The target is the 12kD storage protein from Colocasia esculenta.

Target sequence: NIPFTNNLLFSGQVLYGDGRLTAKNHQLVMQGDCNLVLYGGKYGWQSNTHGNGEHCFLRLNHKGELIIKDDDFKTIWSSSSSSKQGDYVLILRDDGFAVIYGPAIWETSPQ

Starting nanobody, numbered sequentially along the chain: QVQLVESGGGLVQPGRSLRLSCAASGYDFSYFYMAWYRQAPGKQRELVASIISDGSTKYADSVKGRFTISRDNGKNTVYLQMNSLKPEDTAVYYCNVGGSDYWGQGTQVTVSS

Predicted starting complex, target first:
Amino acid sequence: NIPFTNNLLFSGQVLYGDGRLTAKNHQLVMQGDCNLVLYGGKYGWQSNTHGNGEHCFLRLNHKGELIIKDDDFKTIWSSSSSSKQGDYVLILRDDGFAVIYGPAIWETSPQ
Amino acid sequence: QVQLVESGGGLVQPGRSLRLSCAASGYDFSYFYMAWYRQAPGKQRELVASIISDGSTKYADSVKGRFTISRDNGKNTVYLQMNSLKPEDTAVYYCNVGGSDYWGQGTQVTVSS
Repeated sequence: NIPFTNNLLFSGQVLYGDGRLTAKNHQLVMQGDCNLVLYGGKYGWQSNTHGNGEHCFLRLNHKGELIIKDDDFKTIWSSSSSSKQGDYVLILRDDGFAVIYGPAIWETSPQ
Repeated sequence: QVQLVESGGGLVQPGRSLRLSCAASGYDFSYFYMAWYRQAPGKQRELVASIISDGSTKYADSVKGRFTISRDNGKNTVYLQMNSLKPEDTAVYYCNVGGSDYWGQGTQVTVSS
């Protein structure tokens, strides 16, 4: 078991309305108004999708793309990043940047 | 590590009812959006019903008026009440944290005379 932490989102996971990642004084919030907003730090950032969908959620897919979808699974926003199929992680770092890392390139083998 | 465990499936005659349960544990925020899907042999998995934490629901047209999704947040459990079952409802029913890769193992529902 890897301890759950509040600054990571693994591929295949989602953040729902007002779900957030936190690191120090920074928060990346999937807001109920369908806007993805990075709070704290020196510079702000947002997806600028306020009001663009109902019951939106944030998903990191297995190609390294971060996507906001509404409750009909319509894509509202995308990081427009994409790479080979694999396992990825979105990390909100202590310096206030949210960064996607991956794909996984090594793992222990089953014995 | 989200775990979803479905139960309540079985063999029933057309016109009868079943109630499916999905017990969820793990990642607290993952219970915001819960869904039931079903998959019949040789067919694509299809959304049956969904419910979000504010109680809002959606249903596939094929089950509207017959199926009801509900949740008990105190028990971290989602239910699917299936009334007036038809042979075409025969499928494995899966619980899902909506939009995520987290799925249960499924529970078989068979409707036949």

Every structure and outcome described here is a computed prediction, and none has been measured in an experiment.

The first round changes the binder's Gly99 to Ser, in CDR3, where the glycine backbone hydrogen bonds to the target's Arg59. Is this variant better, worse or the same as the starting design for binding? Far worse, by prediction. It cannot be placed reliably on the target, so its contacts are unknown, but the loop may need glycine's small size or backbone freedom here. The starting sequence remains the working design.

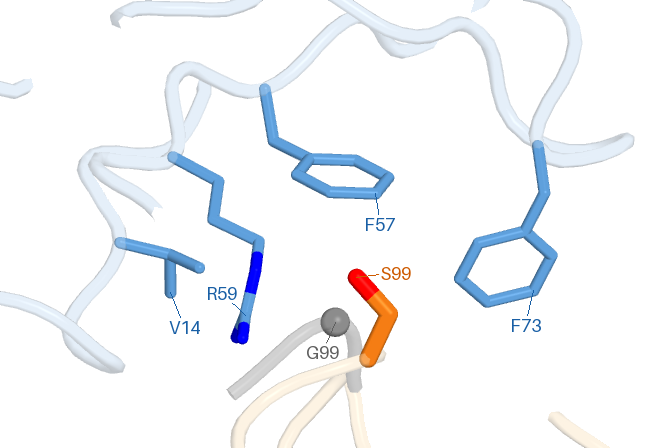
Gly99 to Ser is overlaid on the earlier pose near target Val14, Phe57, Arg59 and Phe73, with the old side chain gray, the new one orange and target residues blue. Each close-up shows one of several predicted models, with close polar atoms joined by dashes; some don't hold up in repeat predictions, and the text doesn't count them.

The binder's Asp101, also in CDR3, forms a salt bridge with target Arg59 and a hydrogen bond with His62, and it rests against Gly12, bonding backbone to backbone. Which direction does binding move with Asp101 to Arg? Steeply downward, in the prediction. No dependable pose emerges. A likely cause is charge reversal, which would put a positive side chain beside the positive Arg59. Asp101 stays.

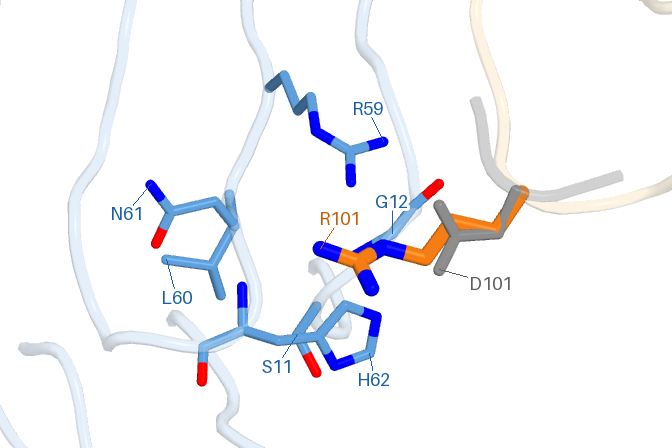
Asp101 to Arg is laid onto the earlier pose beside target Gly12, Arg59 and His62.

Next comes Gly99 to Asn, at the binder glycine whose backbone bonds to target Arg59. How is it expected to bind relative to the working design? It is likely to be severely impaired. The modelled complex is too uncertain to read contacts from. Since serine also fares badly, the trouble may lie in having a side chain here at all, and the glycine is kept.

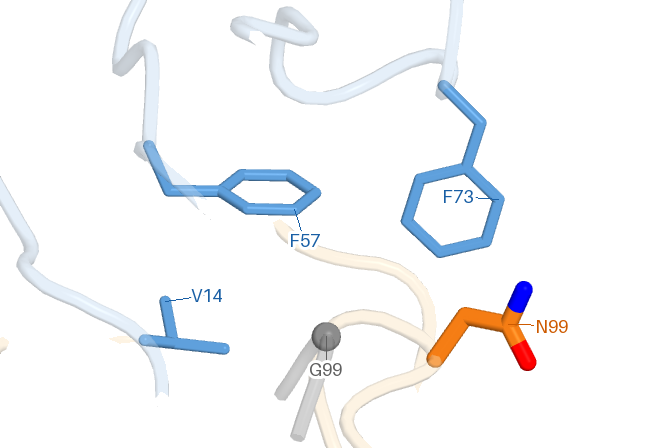
Gly99 to Asn is shown with target Val14, Phe57 and Phe73.

Ser100, in the binder's CDR3, sits against the target's Val14. What is the expected outcome of Ser100 to Leu? Probably greatly diminished binding. The variant finds no convincing position on the target. Leucine and valine are chemically compatible, but a hydrophobic partner helps only if there is room, and this spot may be too tight for leucine. The substitution is dropped.

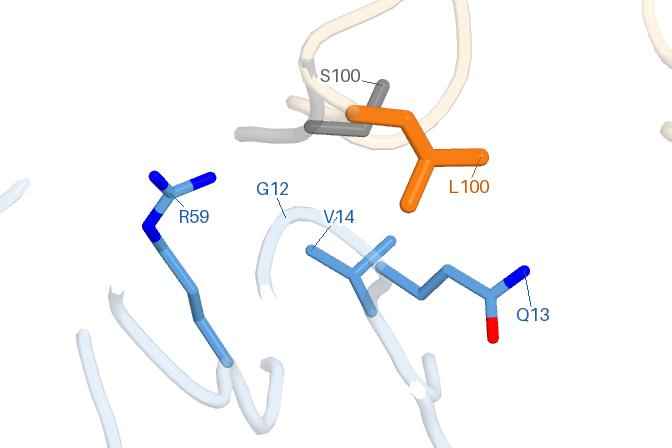
Ser100 to Leu is superimposed on the earlier pose near target Gly12, Gln13, Val14 and Arg59.

In CDR1, the binder's Tyr27 leans on target Phe4. Is the Tyr27 to Asn variant worth synthesizing if the goal is tighter binding? No, it is predicted to bind far worse. There is no trustworthy structure to inspect, though a short polar amide would plausibly be a poor replacement for a ring lying against phenylalanine. Tyr27 is retained.

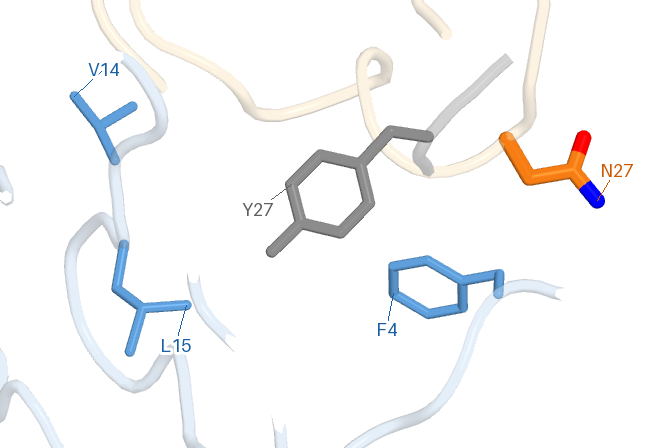
Tyr27 to Asn is placed on the earlier pose with target Phe4, Val14 and Leu15.

This round changes the binder's Asp101 to Gly, at the residue that engages target Gly12, Arg59 and His62. Is binding diminished? Yes, the predicted loss is large. The variant's placement is unresolved. Glycine brings neither bulk nor a repelling charge, so the result suggests that the aspartate side chain itself is valuable, although a looser backbone could also contribute. The working design is unchanged.

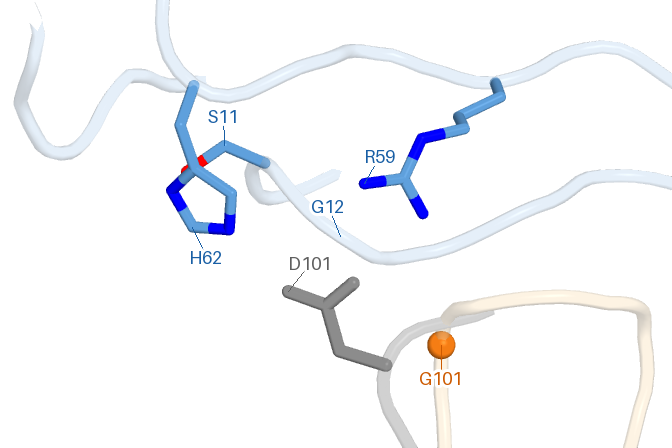
Asp101 to Gly is overlaid on the earlier pose beside target Ser11, Gly12, Arg59 and His62.

The binder's Tyr33, in CDR1, lies against target Tyr16 and Phe57, and its backbone hydrogen bonds to Tyr16. Is Tyr33 to Trp better, worse or the same for binding? It is predicted to be better. Trp33 still meets Tyr16 and Phe57 and, although the backbone bond drops out, also reaches target His55, Asp71 and Phe73. Binder Tyr31 now rests on Tyr16 and bonds to its backbone, while binder Val97 loses touch with it. The broader indole probably covers this ring-rich patch more fully. Trp33 enters the working design.

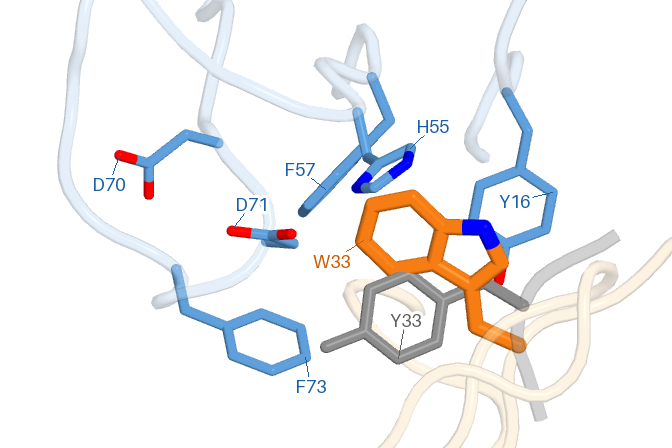
Tyr33 to Trp is shown among target Tyr16, His55, Phe57, Asp71 and Phe73.

With Trp33 in place, the binder's Ser100 to Ile replaces the serine next to target Val14. Which way does binding move? The computed direction is sharply downward. No reliable binding arrangement is found. Isoleucine branches closer to the backbone than leucine does, yet both do badly, which points to bulk or lost polarity more than to one particular shape. Ser100 stays.

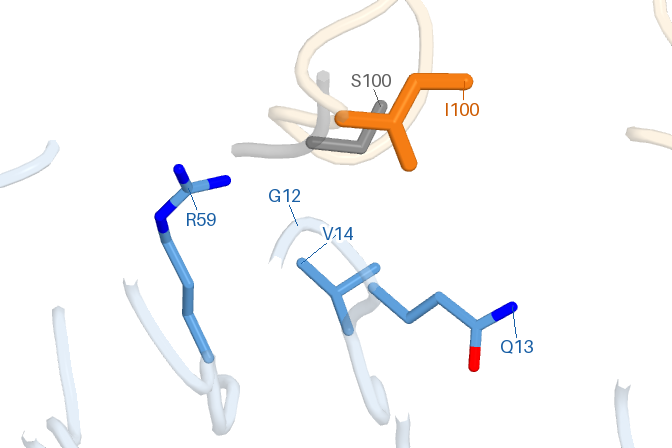
Ser100 to Ile is laid onto the earlier pose near target Gly12, Gln13, Val14 and Arg59.

In CDR2, the binder's Ile52 touches the target's His55. How should Ile52 to Gly compare with the working design? Binding is expected to be heavily impaired. The prediction does not settle on a pose. Removing the side chain presumably leaves His55 without its packing partner and may also make the loop floppier, so the cost could have more than one source. The substitution is not kept.

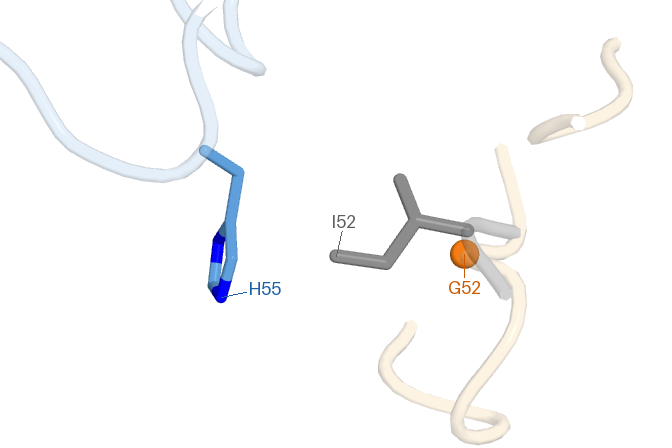
Ile52 to Gly is superimposed on the earlier pose next to target His55.

The binder's Gly98, in CDR3, hydrogen bonds through its backbone to target Tyr16. What is the expected outcome of Gly98 to Phe? Probably improved binding. The backbone bond survives, and the new ring settles against target Phe57, Asp71 and Phe73, apparently filling space that glycine leaves empty. Binder Trp33 regains its backbone bond to Tyr16, while binder Tyr31 and Tyr102 gain packing against target Gly19 and Gln13, respectively. In exchange, binder Trp33, Leu47 and Lys58 stop packing against target Asp71, Phe73 and Asp72, in that order. Phe98 joins Trp33 in the working design.

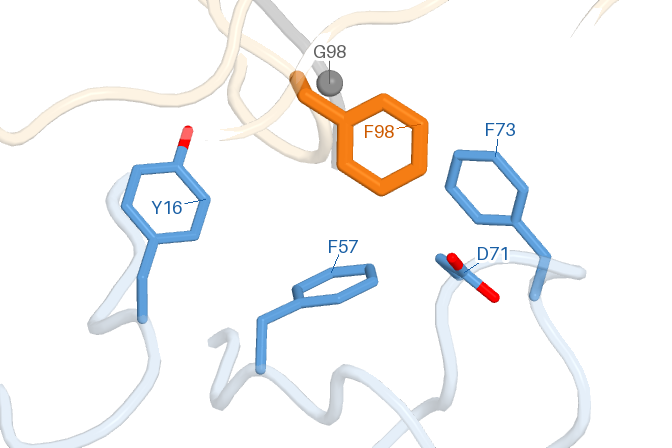
Gly98 to Phe is shown with target Tyr16, Phe57, Asp71 and Phe73.

The binder's Trp33 now spans target Tyr16, His55 and Phe57, with a backbone bond to Tyr16. Is Trp33 to Phe worth making for tighter binding? No, it is expected to bind worse. Phe33 keeps the backbone bond and the contacts with Tyr16 and His55, but no longer meets Phe57. The smaller ring seems too short to bridge the whole patch, and tryptophan remains.

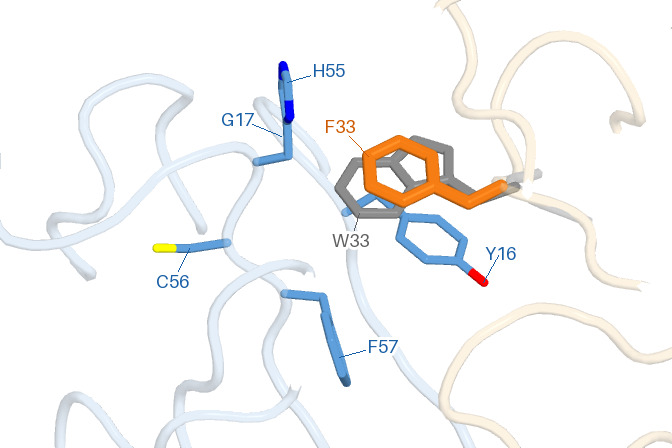
Trp33 to Phe is shown beside target Tyr16, His55, Cys56 and Phe57.

The next round changes Ile52 to Phe, at the binder's CDR2 contact with target His55. Is binding diminished in this variant? No, the prediction is that it is enhanced. Phe52 holds on to His55 and extends to target Asp71, and binder Ser56 gains a hydrogen bond to His55. A flat aromatic face probably suits the histidine ring while offering more reach than isoleucine. The working design now carries Trp33, Phe52 and Phe98.

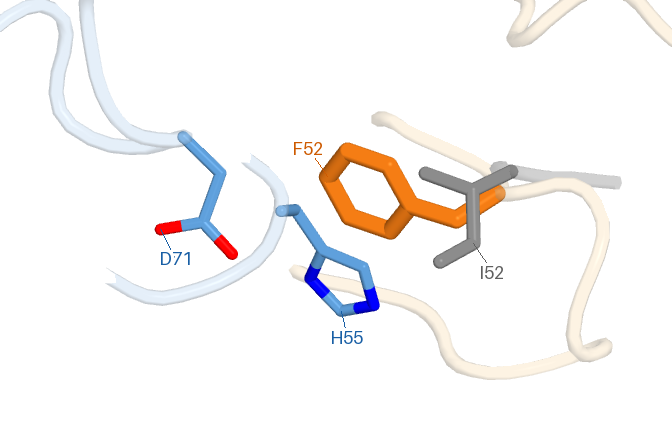
Ile52 to Phe is shown with target His55 and Asp71.

Ser100 to Gly removes the binder side chain beside target Val14. Is that better, worse or the same as the working design? Worse, as modelled. Gly100 only grazes target Gly12, Val14 and Arg59, and binder Phe32 loses its contact with target Ile2. Together with the leucine and isoleucine results, this suggests a narrow size preference, with serine large enough to reach Val14 and small enough to fit. Serine is retained.

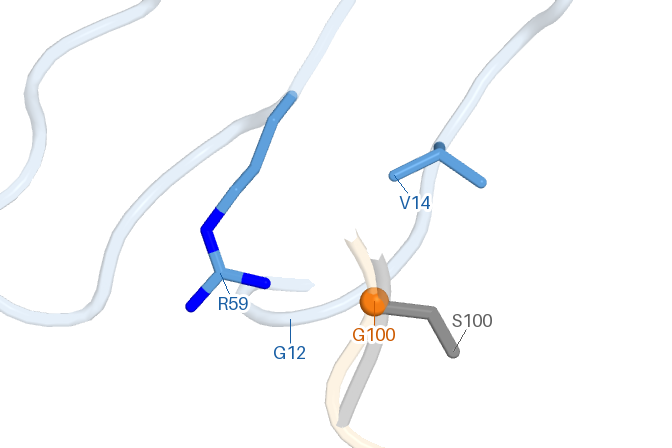
Ser100 to Gly is shown near target Gly12, Val14 and Arg59.

In CDR1, the binder's Phe32 rests against target Ile2 and Tyr16. Where does binding go with Phe32 to Leu? Essentially nowhere; it is predicted to stay about level. Leu32 merely brushes Tyr16, while binder Tyr27 picks up a contact with target Phe4 that it also makes in the starting design. That gain may offset the loss, or the ring at position 32 may simply contribute little. With no clear advantage to leucine, Phe32 stays.

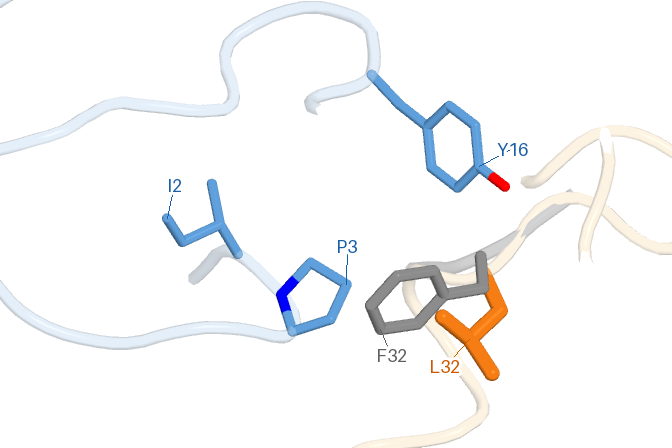
Phe32 to Leu is shown with target Ile2, Pro3 and Tyr16.

Trp33 in the working design covers target Tyr16, His55, Cys56 and Phe57 and bonds to Tyr16 through its backbone. How is Trp33 to Ile expected to compare? Binding is likely to be greatly impaired. Ile33 retains only the bond and packing with Tyr16. Binder Tyr31 also leaves target Gly19, although binder Tyr27 gains target Phe4. Tyrosine, phenylalanine and isoleucine all trail tryptophan, which suggests that broad aromatic surface is what counts here. Trp33 is kept.

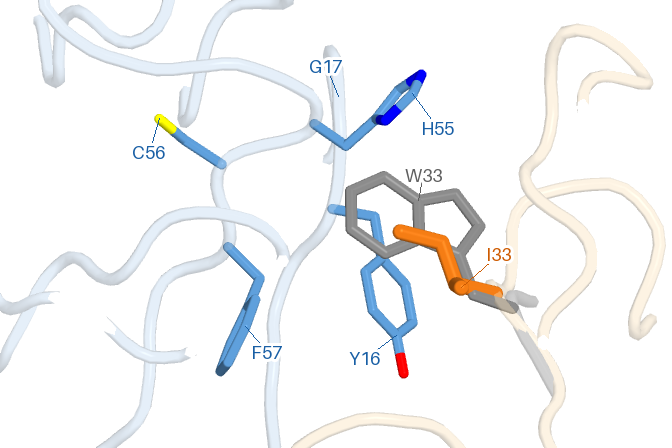
Trp33 to Ile is shown beside target Tyr16, His55, Cys56 and Phe57.

The binder's Phe52 lies against target His55 and Asp71. What outcome is expected from Phe52 to Ser? Probably weaker binding. Ser52 makes no lasting contact with the target, binder Asp54 and Ser56 lose their hydrogen bonds to His55, and binder Phe32 parts from target Ile2. Besides supplying its own packing, the ring may hold its CDR2 neighbours in position around the histidine. Phe52 remains.

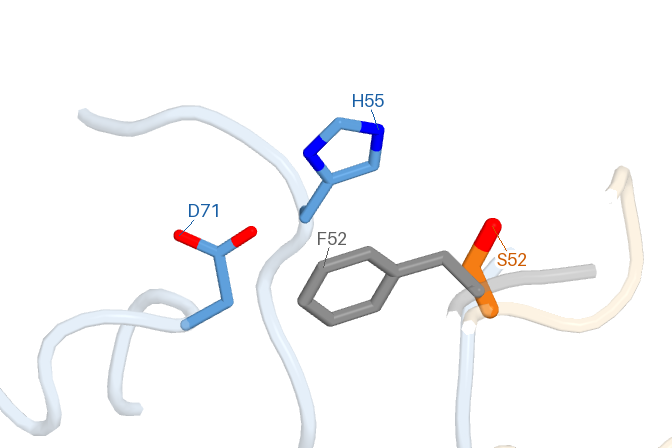
Phe52 to Ser is shown with target His55 and Asp71.

Asp101 to Glu lengthens the binder residue that pairs with target Arg59 and hydrogen bonds to Gly12 and His62. Is this variant worth synthesizing for tighter binding? No, its predicted binding is worse. Glu101 preserves the interactions with Gly12 and His62 and even adds packing against His62, but the salt bridge to Arg59 disappears, as does the contact of binder Phe32 with target Ile2. The extra methylene probably carries the charge out of position, and aspartate stays.

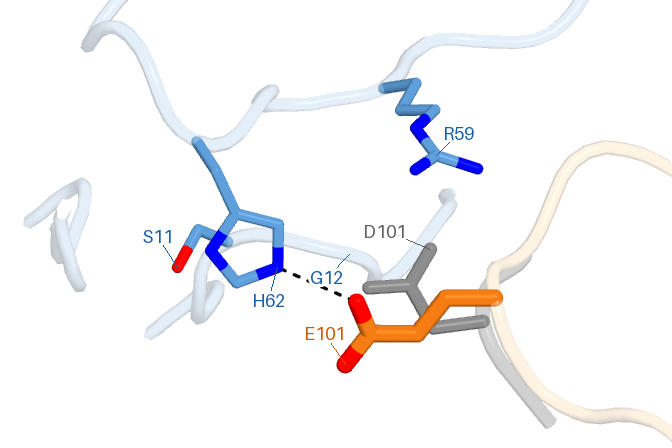
Asp101 to Glu is shown among target Ser11, Gly12, Arg59 and His62.

Gly99 to Arg returns to the binder glycine whose backbone bonds to target Arg59. Is binding diminished? Yes, and greatly so in the prediction. Arg99 keeps that bond and lies against target Phe57 and Phe73, while binder Leu47 and Phe98 gain packing with target Phe73 and Tyr16, respectively. However, binder Trp33 loses its backbone bond to Tyr16, Phe98 leaves target Asp71, and Ser100 leaves target Val14. As may be true of serine and asparagine, fitting a side chain here seems to disturb the neighbours. Gly99 is retained.

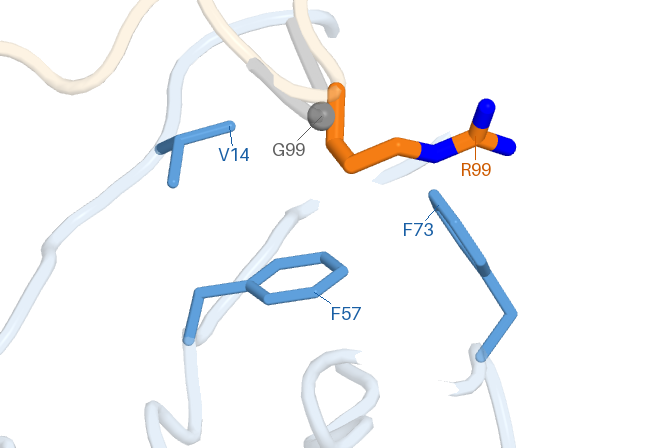
Gly99 to Arg is shown with target Val14, Phe57 and Phe73.

Asp101 to Gln puts a neutral amide in place of the binder carboxylate at target Gly12, Arg59 and His62. Is it better, worse or the same as the working design? It is computed to be worse. Gln101 maintains the Gly12 contacts and the hydrogen bond to His62 but cannot form the salt bridge, and binder Trp33 loses its backbone bond to target Tyr16. Read alongside glutamate, this suggests that both aspartate's charge and its short length matter. The substitution is set aside.

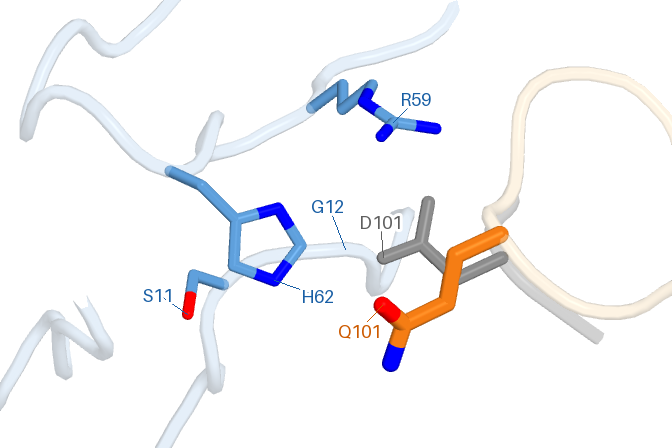
Asp101 to Gln is shown among target Ser11, Gly12, Arg59 and His62.

The best design overall combines Tyr33 to Trp, Ile52 to Phe and Gly98 to Phe. It is predicted to bind far better than the starting nanobody, and its interface is modelled with confidence.

Final sequence: QVQLVESGGGLVQPGRSLRLSCAASGYDFSYFWMAWYRQAPGKQRELVASIFSDGSTKYADSVKGRFTISRDNGKNTVYLQMNSLKPEDTAVYYCNVFGSDYWGQGTQVTVSS

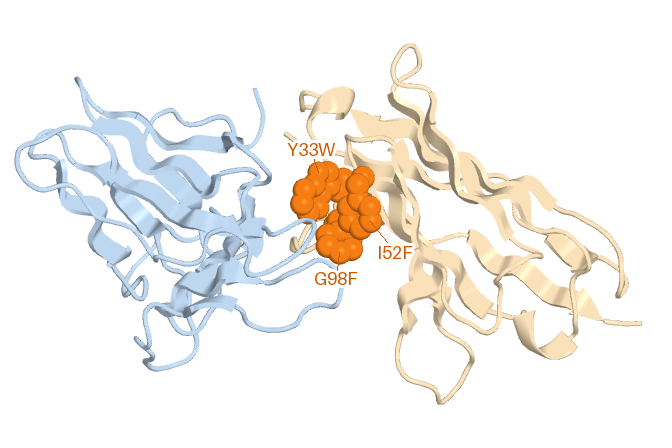
The whole final complex shows the target in pale blue and the binder in pale orange, with the changed side chains Trp33, Phe52 and Phe98 as orange spheres.

Against this target, the predictions favor large aromatic side chains over the patch formed by its Tyr16, His55, Phe57, Asp71 and Phe73. On the binder, that means tryptophan at 33 to span Tyr16, His55 and Phe57, phenylalanine at 52 to meet His55 and Asp71, and phenylalanine at 98 to cover Phe57, Asp71 and Phe73. Polar contacts surround these rings in the model: binder Tyr31 bonds to the backbone of target Tyr16, Asp54 and Ser56 bond to target His55, Tyr102 bonds to target Gln13, and Lys58 pairs with target Asp71 and Asp72.

Just after Phe98, the predictions favor leaving CDR3 as it is, with glycine at 99, a small serine at 100 beside target Val14, and aspartate at 101 for target Arg59 and His62. They argue against adding a side chain at 99, making 100 bulky or bare, changing the charge or length at 101, and shrinking 33 or 52. Position 32 tolerates leucine. Replacing Tyr27 calls for caution, since asparagine there is predicted to be very costly in the starting design, even though Tyr27 is not among the final design's contacts.